A protein surface crowded with carboxylates is well served by water, and a binder must repay the cost of stripping that water away. The site considered here, on the bacterial ribonuclease VapC, posed this problem on a largely helical face where glutamates and an aspartate lay among aliphatic side chains. The binder was an antibody Fv. Nothing was measured at the bench: all structures and all effects on binding were computed.

Target sequence: MNYLLDTNICIHYFKGQFALKEKVEKAGFENFAISEITLAELIYGAEKSQKVEKNLQVVEEFADKIKILPILPCLKIYGKEKARLKSIGKTVGDLDLFIGSTAIANNMIMVTRNIREFERMGGITVENWID

Starting Fv: VH: QVQLVQSGAEVKKPGASVKVSCKGSGYAFFLYAMHWVRQAPGQRLEWIGEIRPIRNVTKYNQKFKGRVTLTVDISASTAYMELSSLRSEDTAVYYCARLGASRALAIWGQGTLVTVSS VL: DVVMTQSPLSLPVTPGEPASISCRSSQSVLDSDGNNYLNWYLQKPGQSPQLLIYGASNRASGVPDRFSGSGSGTDFTLKISRVEAEDVGVYYCMQALHYPYTFGQGTKVEIK

Modelled complex:
Amino acid sequence: MNYLLDTNICIHYFKGQFALKEKVEKAGFENFAISEITLAELIYGAEKSQKVEKNLQVVEEFADKIKILPILPCLKIYGKEKARLKSIGKTVGDLDLFIGSTAIANNMIMVTRNIREFERMGGITVENWID
Amino acid sequence: QVQLVQSGAEVKKPGASVKVSCKGSGYAFFLYAMHWVRQAPGQRLEWIGEIRPIRNVTKYNQKFKGRVTLTVDISASTAYMELSSLRSEDTAVYYCARLGASRALAIWGQGTLVTVSS
Amino acid sequence: DVVMTQSPLSLPVTPGEPASISCRSSQSVLDSDGNNYLNWYLQKPGQSPQLLIYGASNRASGVPDRFSGSGSGTDFTLKISRVEAEDVGVYYCMQALHYPYTFGQGTKVEIK
Repeated sequence: MNYLLDTNICIHYFKGQFALKEKVEKAGFENFAISEITLAELIYGAEKSQKVEKNLQVVEEFADKIKILPILPCLKIYGKEKARLKSIGKTVGDLDLFIGSTAIANNMIMVTRNIREFERMGGITVENWID
Repeated sequence: QVQLVQSGAEVKKPGASVKVSCKGSGYAFFLYAMHWVRQAPGQRLEWIGEIRPIRNVTKYNQKFKGRVTLTVDISASTAYMELSSLRSEDTAVYYCARLGASRALAIWGQGTLVTVSS
Repeated sequence: DVVMTQSPLSLPVTPGEPASISCRSSQSVLDSDGNNYLNWYLQKPGQSPQLLIYGASNRASGVPDRFSGSGSGTDFTLKISRVEAEDVGVYYCMQALHYPYTFGQGTKVEIK
């Protein structure tokens, strides 16, 4: 079974918080992935930081260990879910929508602290590994 | 599948330049540093330098100061090493290698033989 | 430049027997982050080098568990618990803490 990590979970992992390093390493990195969107957000976080090159190297080393899933397979789900959520007045931010759509497209468990945001999406399974 | 495929063997005269290419596939080329290493016949491996494509940052072994230039073409997923003012002692197999954890060279190209002879 | 010294430089082995290769650095390769930037490669005859061990003791993906690395600071060891015919080639240690990155002389392992 594979887990998809959202961006905030990755950041907590880098900071050594909530025993995430132990949880991920115990389960094995081969059971985890991130979306290309999460990778983009991690690169952005590094670029805006005080230690750009050091933090880019952190992202590089992490990406060497974990699967990075392409965006193309999630596009149909993204379009359908965005239209549906807008029609019922329950918006989800586009980046989270791409990430959640990636989890659905790949039949993965979405690991996030923000259960309520991702639960709005149809067909998603969500777990909070922090609280 | 992650691969690095290098350009073919070169024969050069002293004083010339050579430009070796290294095409990466199967991974996010822009994200990982590309390193260059050479091996003269019967000698140990020798680090030439690195380039980090995302910010186009280079570091060079000072042994090659002023003679080596590392570049990338991200859209082609290709790194280049240019070595100028060639000498016979530059005869070697030149490798590209992708950086990984603990700054290890995790993935290697097949090598490019550069022969410098008069 | 940090000098990396391997011993022995030639290591004839009998299949099924253990083998051990030493690597010493002229400066510590243990960083303030607690990591040893010491890596081991195997170059089989006619092939490019391949990563065996990173960070002194971690096996790279697909590397058999008969390979193990140990050590810290300036003294490091690569062990092969039971040498197989496919293990022949030249083994290199490399330090990646200090620029320029430097390699040992290589240890040629061959079947006697």

Residues are numbered sequentially along each chain, and those of the binder are marked heavy or light. Each candidate was made from the best design so far, called the template, and compared with it.

The first candidate carried heavy R103Q, in CDR-H3, where the arginine only grazed target Q57. Against the target, this variant was predicted to perform far worse than the template. It could not be placed reliably on VapC, and the arginine was kept. So slight a contact did not explain the loss, although positive charge may have mattered near this acidic face.

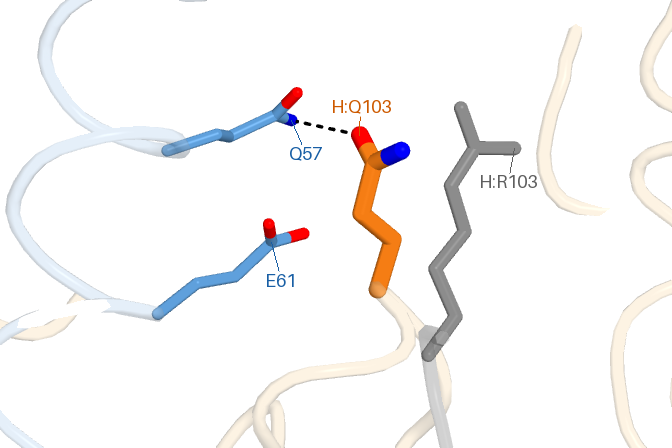
Heavy R103Q with target Q57 and E61, showing the old side chain in gray, the new one in orange and target residues in blue. The close-ups each come from a single predicted structure, whose polar contacts are dashed; the description keeps to bonds found in a majority of the models.

Heavy R55N replaced a CDR-H2 arginine that formed salt bridges with target E47 and E53 and lay against target V52, E53 and L56. The binder bearing it was modelled to engage VapC far less tightly than the template, and was set aside. No dependable binding geometry emerged. Asparagine, short and neutral, presumably could supply neither the ion pairs nor the packing.

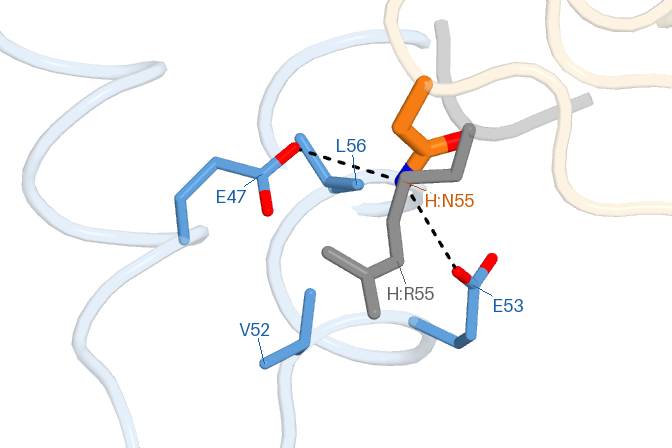
Heavy R55N with target E47, V52, E53 and L56.

Heavy R103T put a small, branched side chain in place of the arginine that brushed target Q57. With this edit, the binder was expected to grip far more loosely than the template. Its placement was uncertain, and the edit was dropped. A hydroxyl apparently stood in for the charged group no better than an amide had.

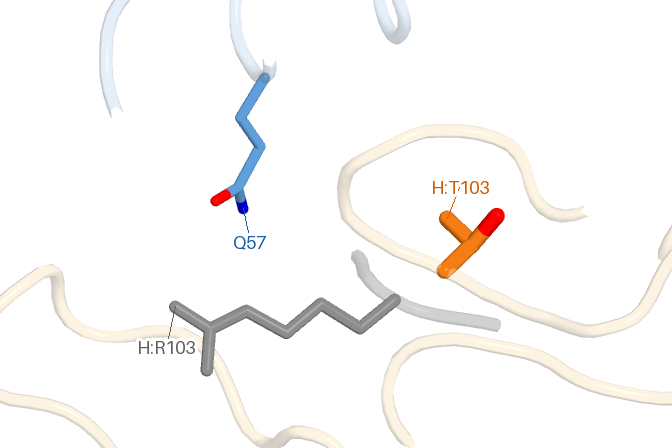
Heavy R103T with target Q57.

Heavy R103H offered an imidazole at the same position beside target Q57. The variant's predicted performance fell far below that of the template, which stayed unchanged. Again no trustworthy complex was obtained. All three replacements were shorter than arginine and largely uncharged, suggesting a need for reach, charge or both.

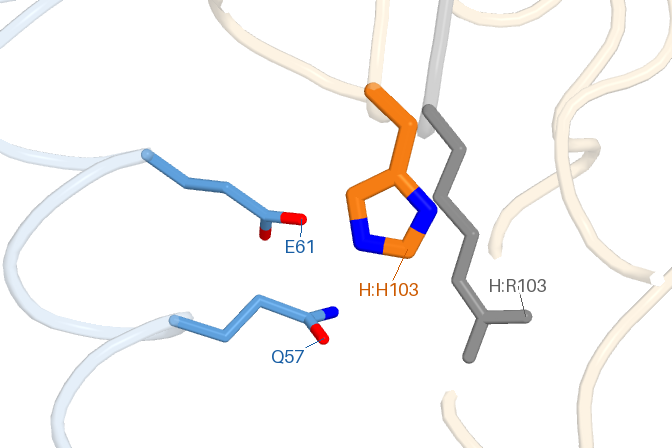
Heavy R103H with target Q57 and E61.

Heavy R98K exchanged one cation for another at the base of CDR-H3, where arginine paired with target D64. The lysine-bearing binder was computed to engage the target about as tightly as the template. Lysine preserved the salt bridge, so a long, positive side chain seemed sufficient here. With nothing gained, arginine remained.

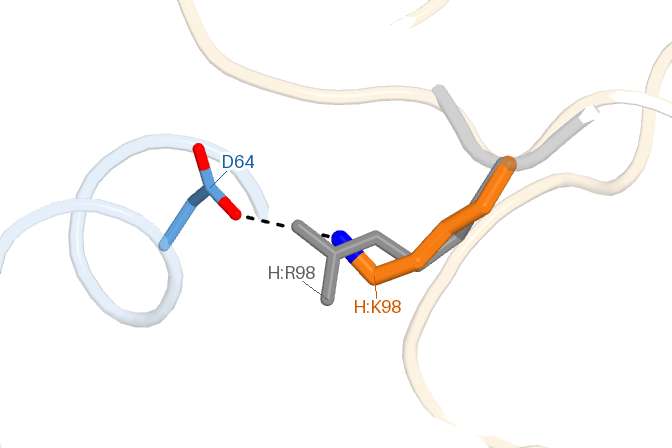
Heavy R98K with target D64.

Next along the loop, heavy L99R replaced a leucine that made only marginal contact with target E60. Once this edit was made, the predicted grip was tighter than the template's, and the candidate became the new template. The arginine formed a salt bridge with target E60, while heavy R52 gained a salt bridge to target E53 and a hydrogen bond to its backbone. The added cation probably let the two arginines cover the acidic patch more fully.

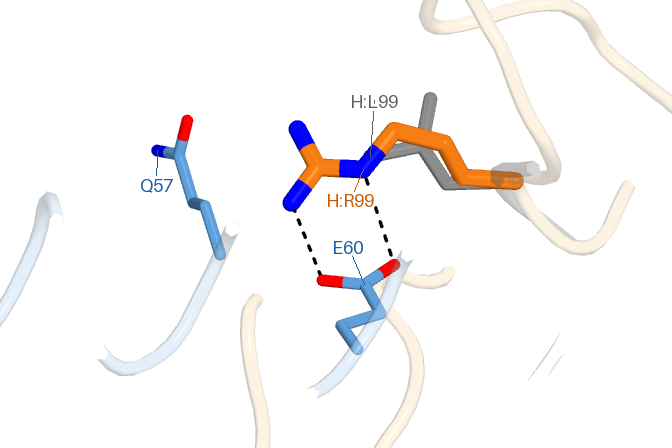
Heavy L99R with target Q57 and E60.

Heavy R98H altered the arginine paired with target D64. This variant performed far worse than the template in the prediction and was not retained. Histidine made no persistent contact with the target, and the Fv sat differently on it. Unlike lysine, histidine probably lacked the length and dependable charge to hold the aspartate.

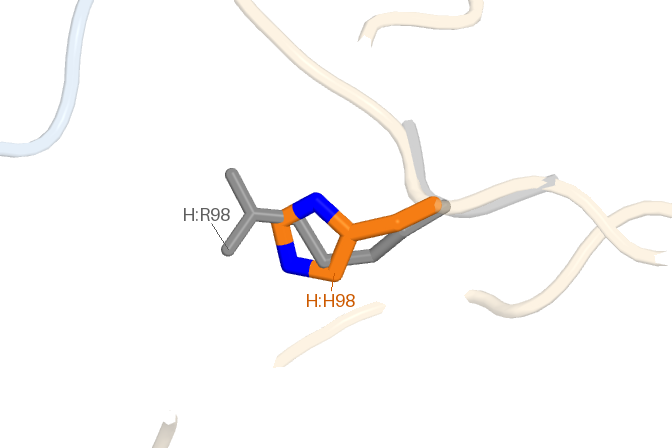
Heavy R98H, with the old binder superimposed on the new pose and no target residue near enough to draw.

Heavy R99K substituted lysine for the arginine now bridging to target E60. The resulting binder was predicted to engage far less tightly than the template, so arginine stayed. Lysine merely skimmed target E61 and D64, and heavy R52 gave up its bonds to target E53 and returned to E60. Charge alone seemed inadequate at this position; the broad, planar guanidinium group may have provided a geometry that lysine could not.

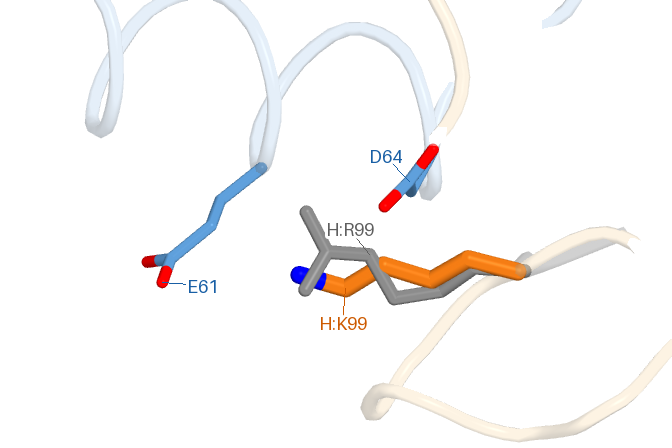
Heavy R99K with target E61 and D64, the old binder superimposed on the new pose.

In CDR-H1, heavy F30Y added a hydroxyl to a ring that rested against target I43. The expected grip was far looser than the template's, and phenylalanine was kept. The candidate had no well-defined position on the target. A plausible cause was the cost of pressing a polar group against an aliphatic surface.

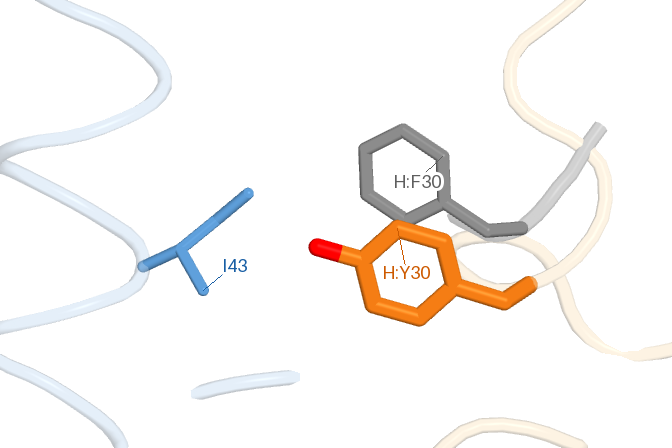
Heavy F30Y with target I43.

Heavy A28L enlarged a CDR-H1 alanine that had no lasting contact with VapC. The variant was predicted to outperform the template and took its place. Leucine reached target I68, on a strand, and probably helped by extending the nonpolar contact to a residue beyond the reach of alanine.

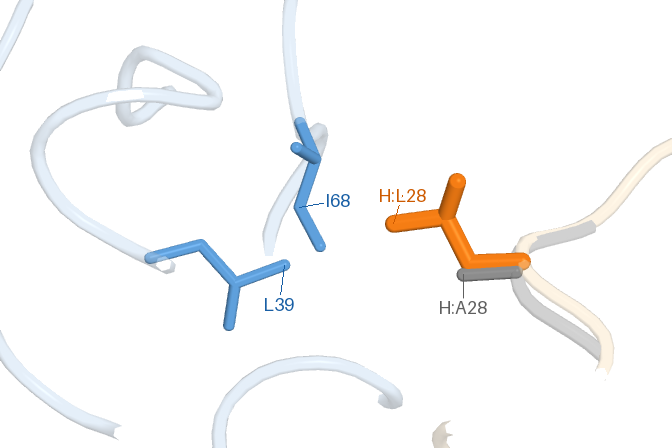
Heavy A28L with target L39 and I68.

Heavy F30Y was then made on this new template, in which phenylalanine still lay against target I43. The tyrosine-bearing binder was modelled to engage far less tightly than the template and was discarded. Tyrosine scarcely met target I43, and packing was lost between heavy L28 and target I68, heavy Y32 and target A63, and heavy I54 and target I43. One hydroxyl appeared to unsettle the surrounding hydrophobic cluster.

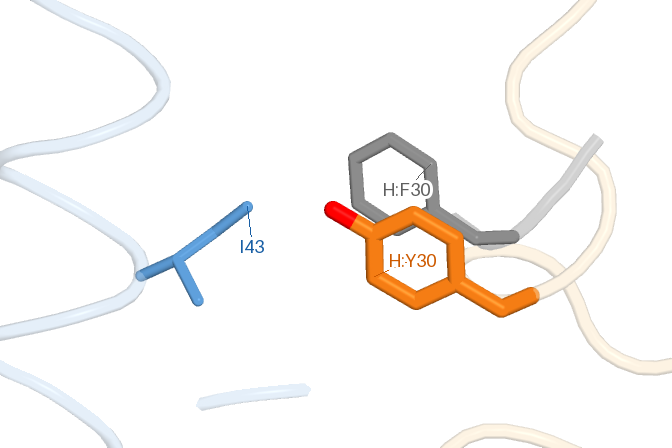
Heavy F30Y beside target I43.

Heavy A33V changed a CDR-H1 alanine whose backbone was hydrogen-bonded to target E60. With valine in place, the binder was expected to grip more tightly than the template, and the edit was carried forward. Valine itself only grazed target E60. Heavy L31 shifted from target L39 to I43, heavy R52 settled against target L56, and heavy R103 came near the like-charged target K54. Heavy L28 lost its packing with target I68, and heavy Y32 its hydrogen bond to the backbone of target A63. These mixed changes did not clearly explain the gain.

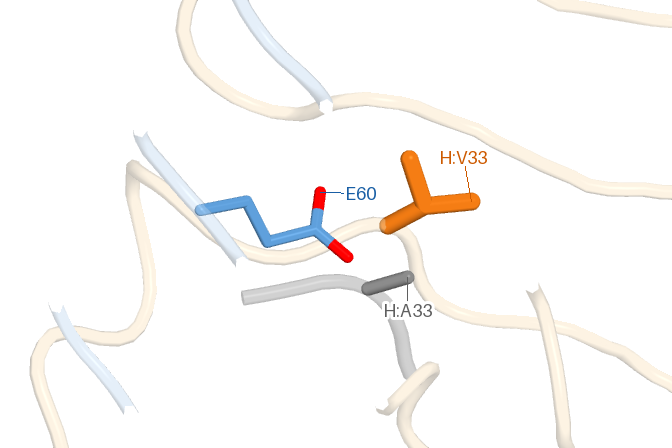
Heavy A33V with target E60.

Heavy A101D introduced a carboxylate into CDR-H3, where alanine lightly touched target E61. Against the target, the variant was computed to perform far worse than the template, and alanine was retained. No reliable arrangement of the complex was found. Repulsion from target E61 and the neighbouring acids was the likely cause.

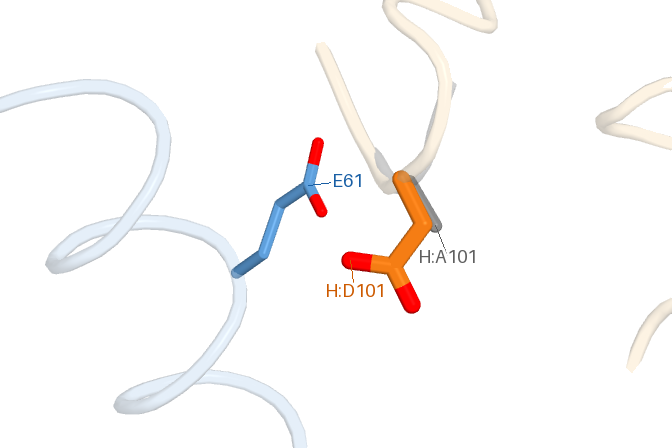
Heavy A101D with target E61, the variant superimposed on the earlier design's pose.

Heavy F30T replaced the ring lying against target I43 with a small polar side chain. This binder was predicted to engage far less tightly than the template and was not taken further. Threonine made no stable contact, and heavy R55 lost its salt bridge to target E53 and its packing against target V52 and L56. Together with the tyrosine results, this suggested that the position needed both bulk and a nonpolar tip.

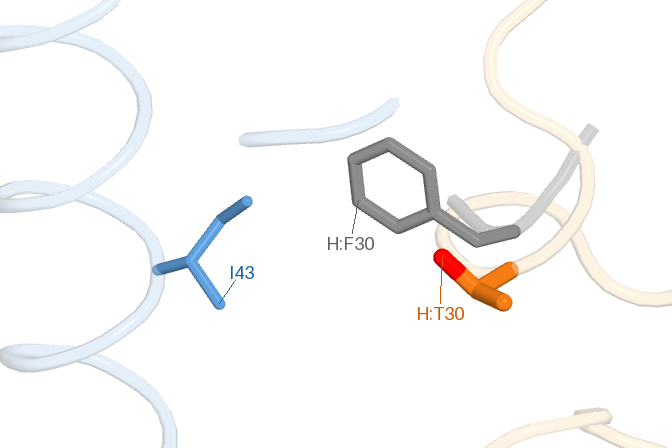
Heavy F30T with target I43.

The best design of the series combined heavy A28L, A33V and L99R. It was predicted to bind far better than the starting Fv, and its interface was modelled with confidence.

Its sequence: VH: QVQLVQSGAEVKKPGASVKVSCKGSGYLFFLYVMHWVRQAPGQRLEWIGEIRPIRNVTKYNQKFKGRVTLTVDISASTAYMELSSLRSEDTAVYYCARRGASRALAIWGQGTLVTVSS VL: DVVMTQSPLSLPVTPGEPASISCRSSQSVLDSDGNNYLNWYLQKPGQSPQLLIYGASNRASGVPDRFSGSGSGTDFTLKISRVEAEDVGVYYCMQALHYPYTFGQGTKVEIK

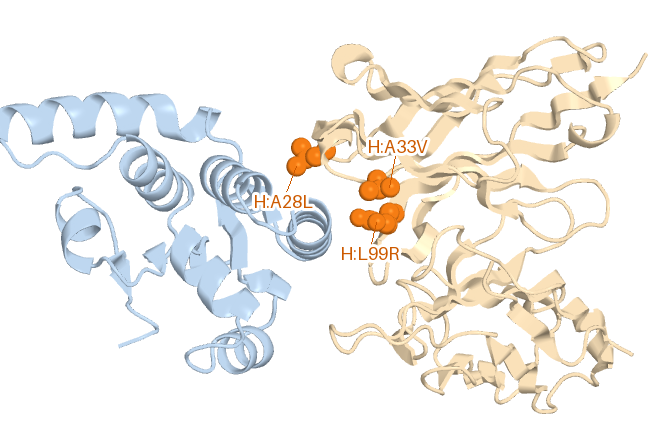
The whole final complex, with the target in pale blue, the binder in pale orange and the side chains changed by heavy A28L, A33V and L99R as orange spheres.

The predictions favored a binder that met the acidic face with long cations: heavy R55 for target E47 and E53, heavy R52 for target E53 and E60, heavy R99 for target E60, and heavy R98 for target D64. Lysine served about as well at heavy 98, but not at heavy 99. Arginine was also preferred at heavy 103, where it ultimately hydrogen-bonded to target Q57. In the unedited light chain, light D31 and D33 paired with target K54, and light Y37 hydrogen-bonded to target K54 and Q57.

Beside these charges, the favored design gathered heavy F30, L31 and I54 around target I43 and laid heavy Y32 against target E60 and D64. Leucine at heavy 28 and valine at heavy 33 were each preferred to alanine, although neither held a firm contact in the end. The predictions argued against short or neutral replacements for heavy R55, R98 and R103, against tyrosine or threonine at heavy 30, and against a carboxylate at heavy 101, facing the target's own.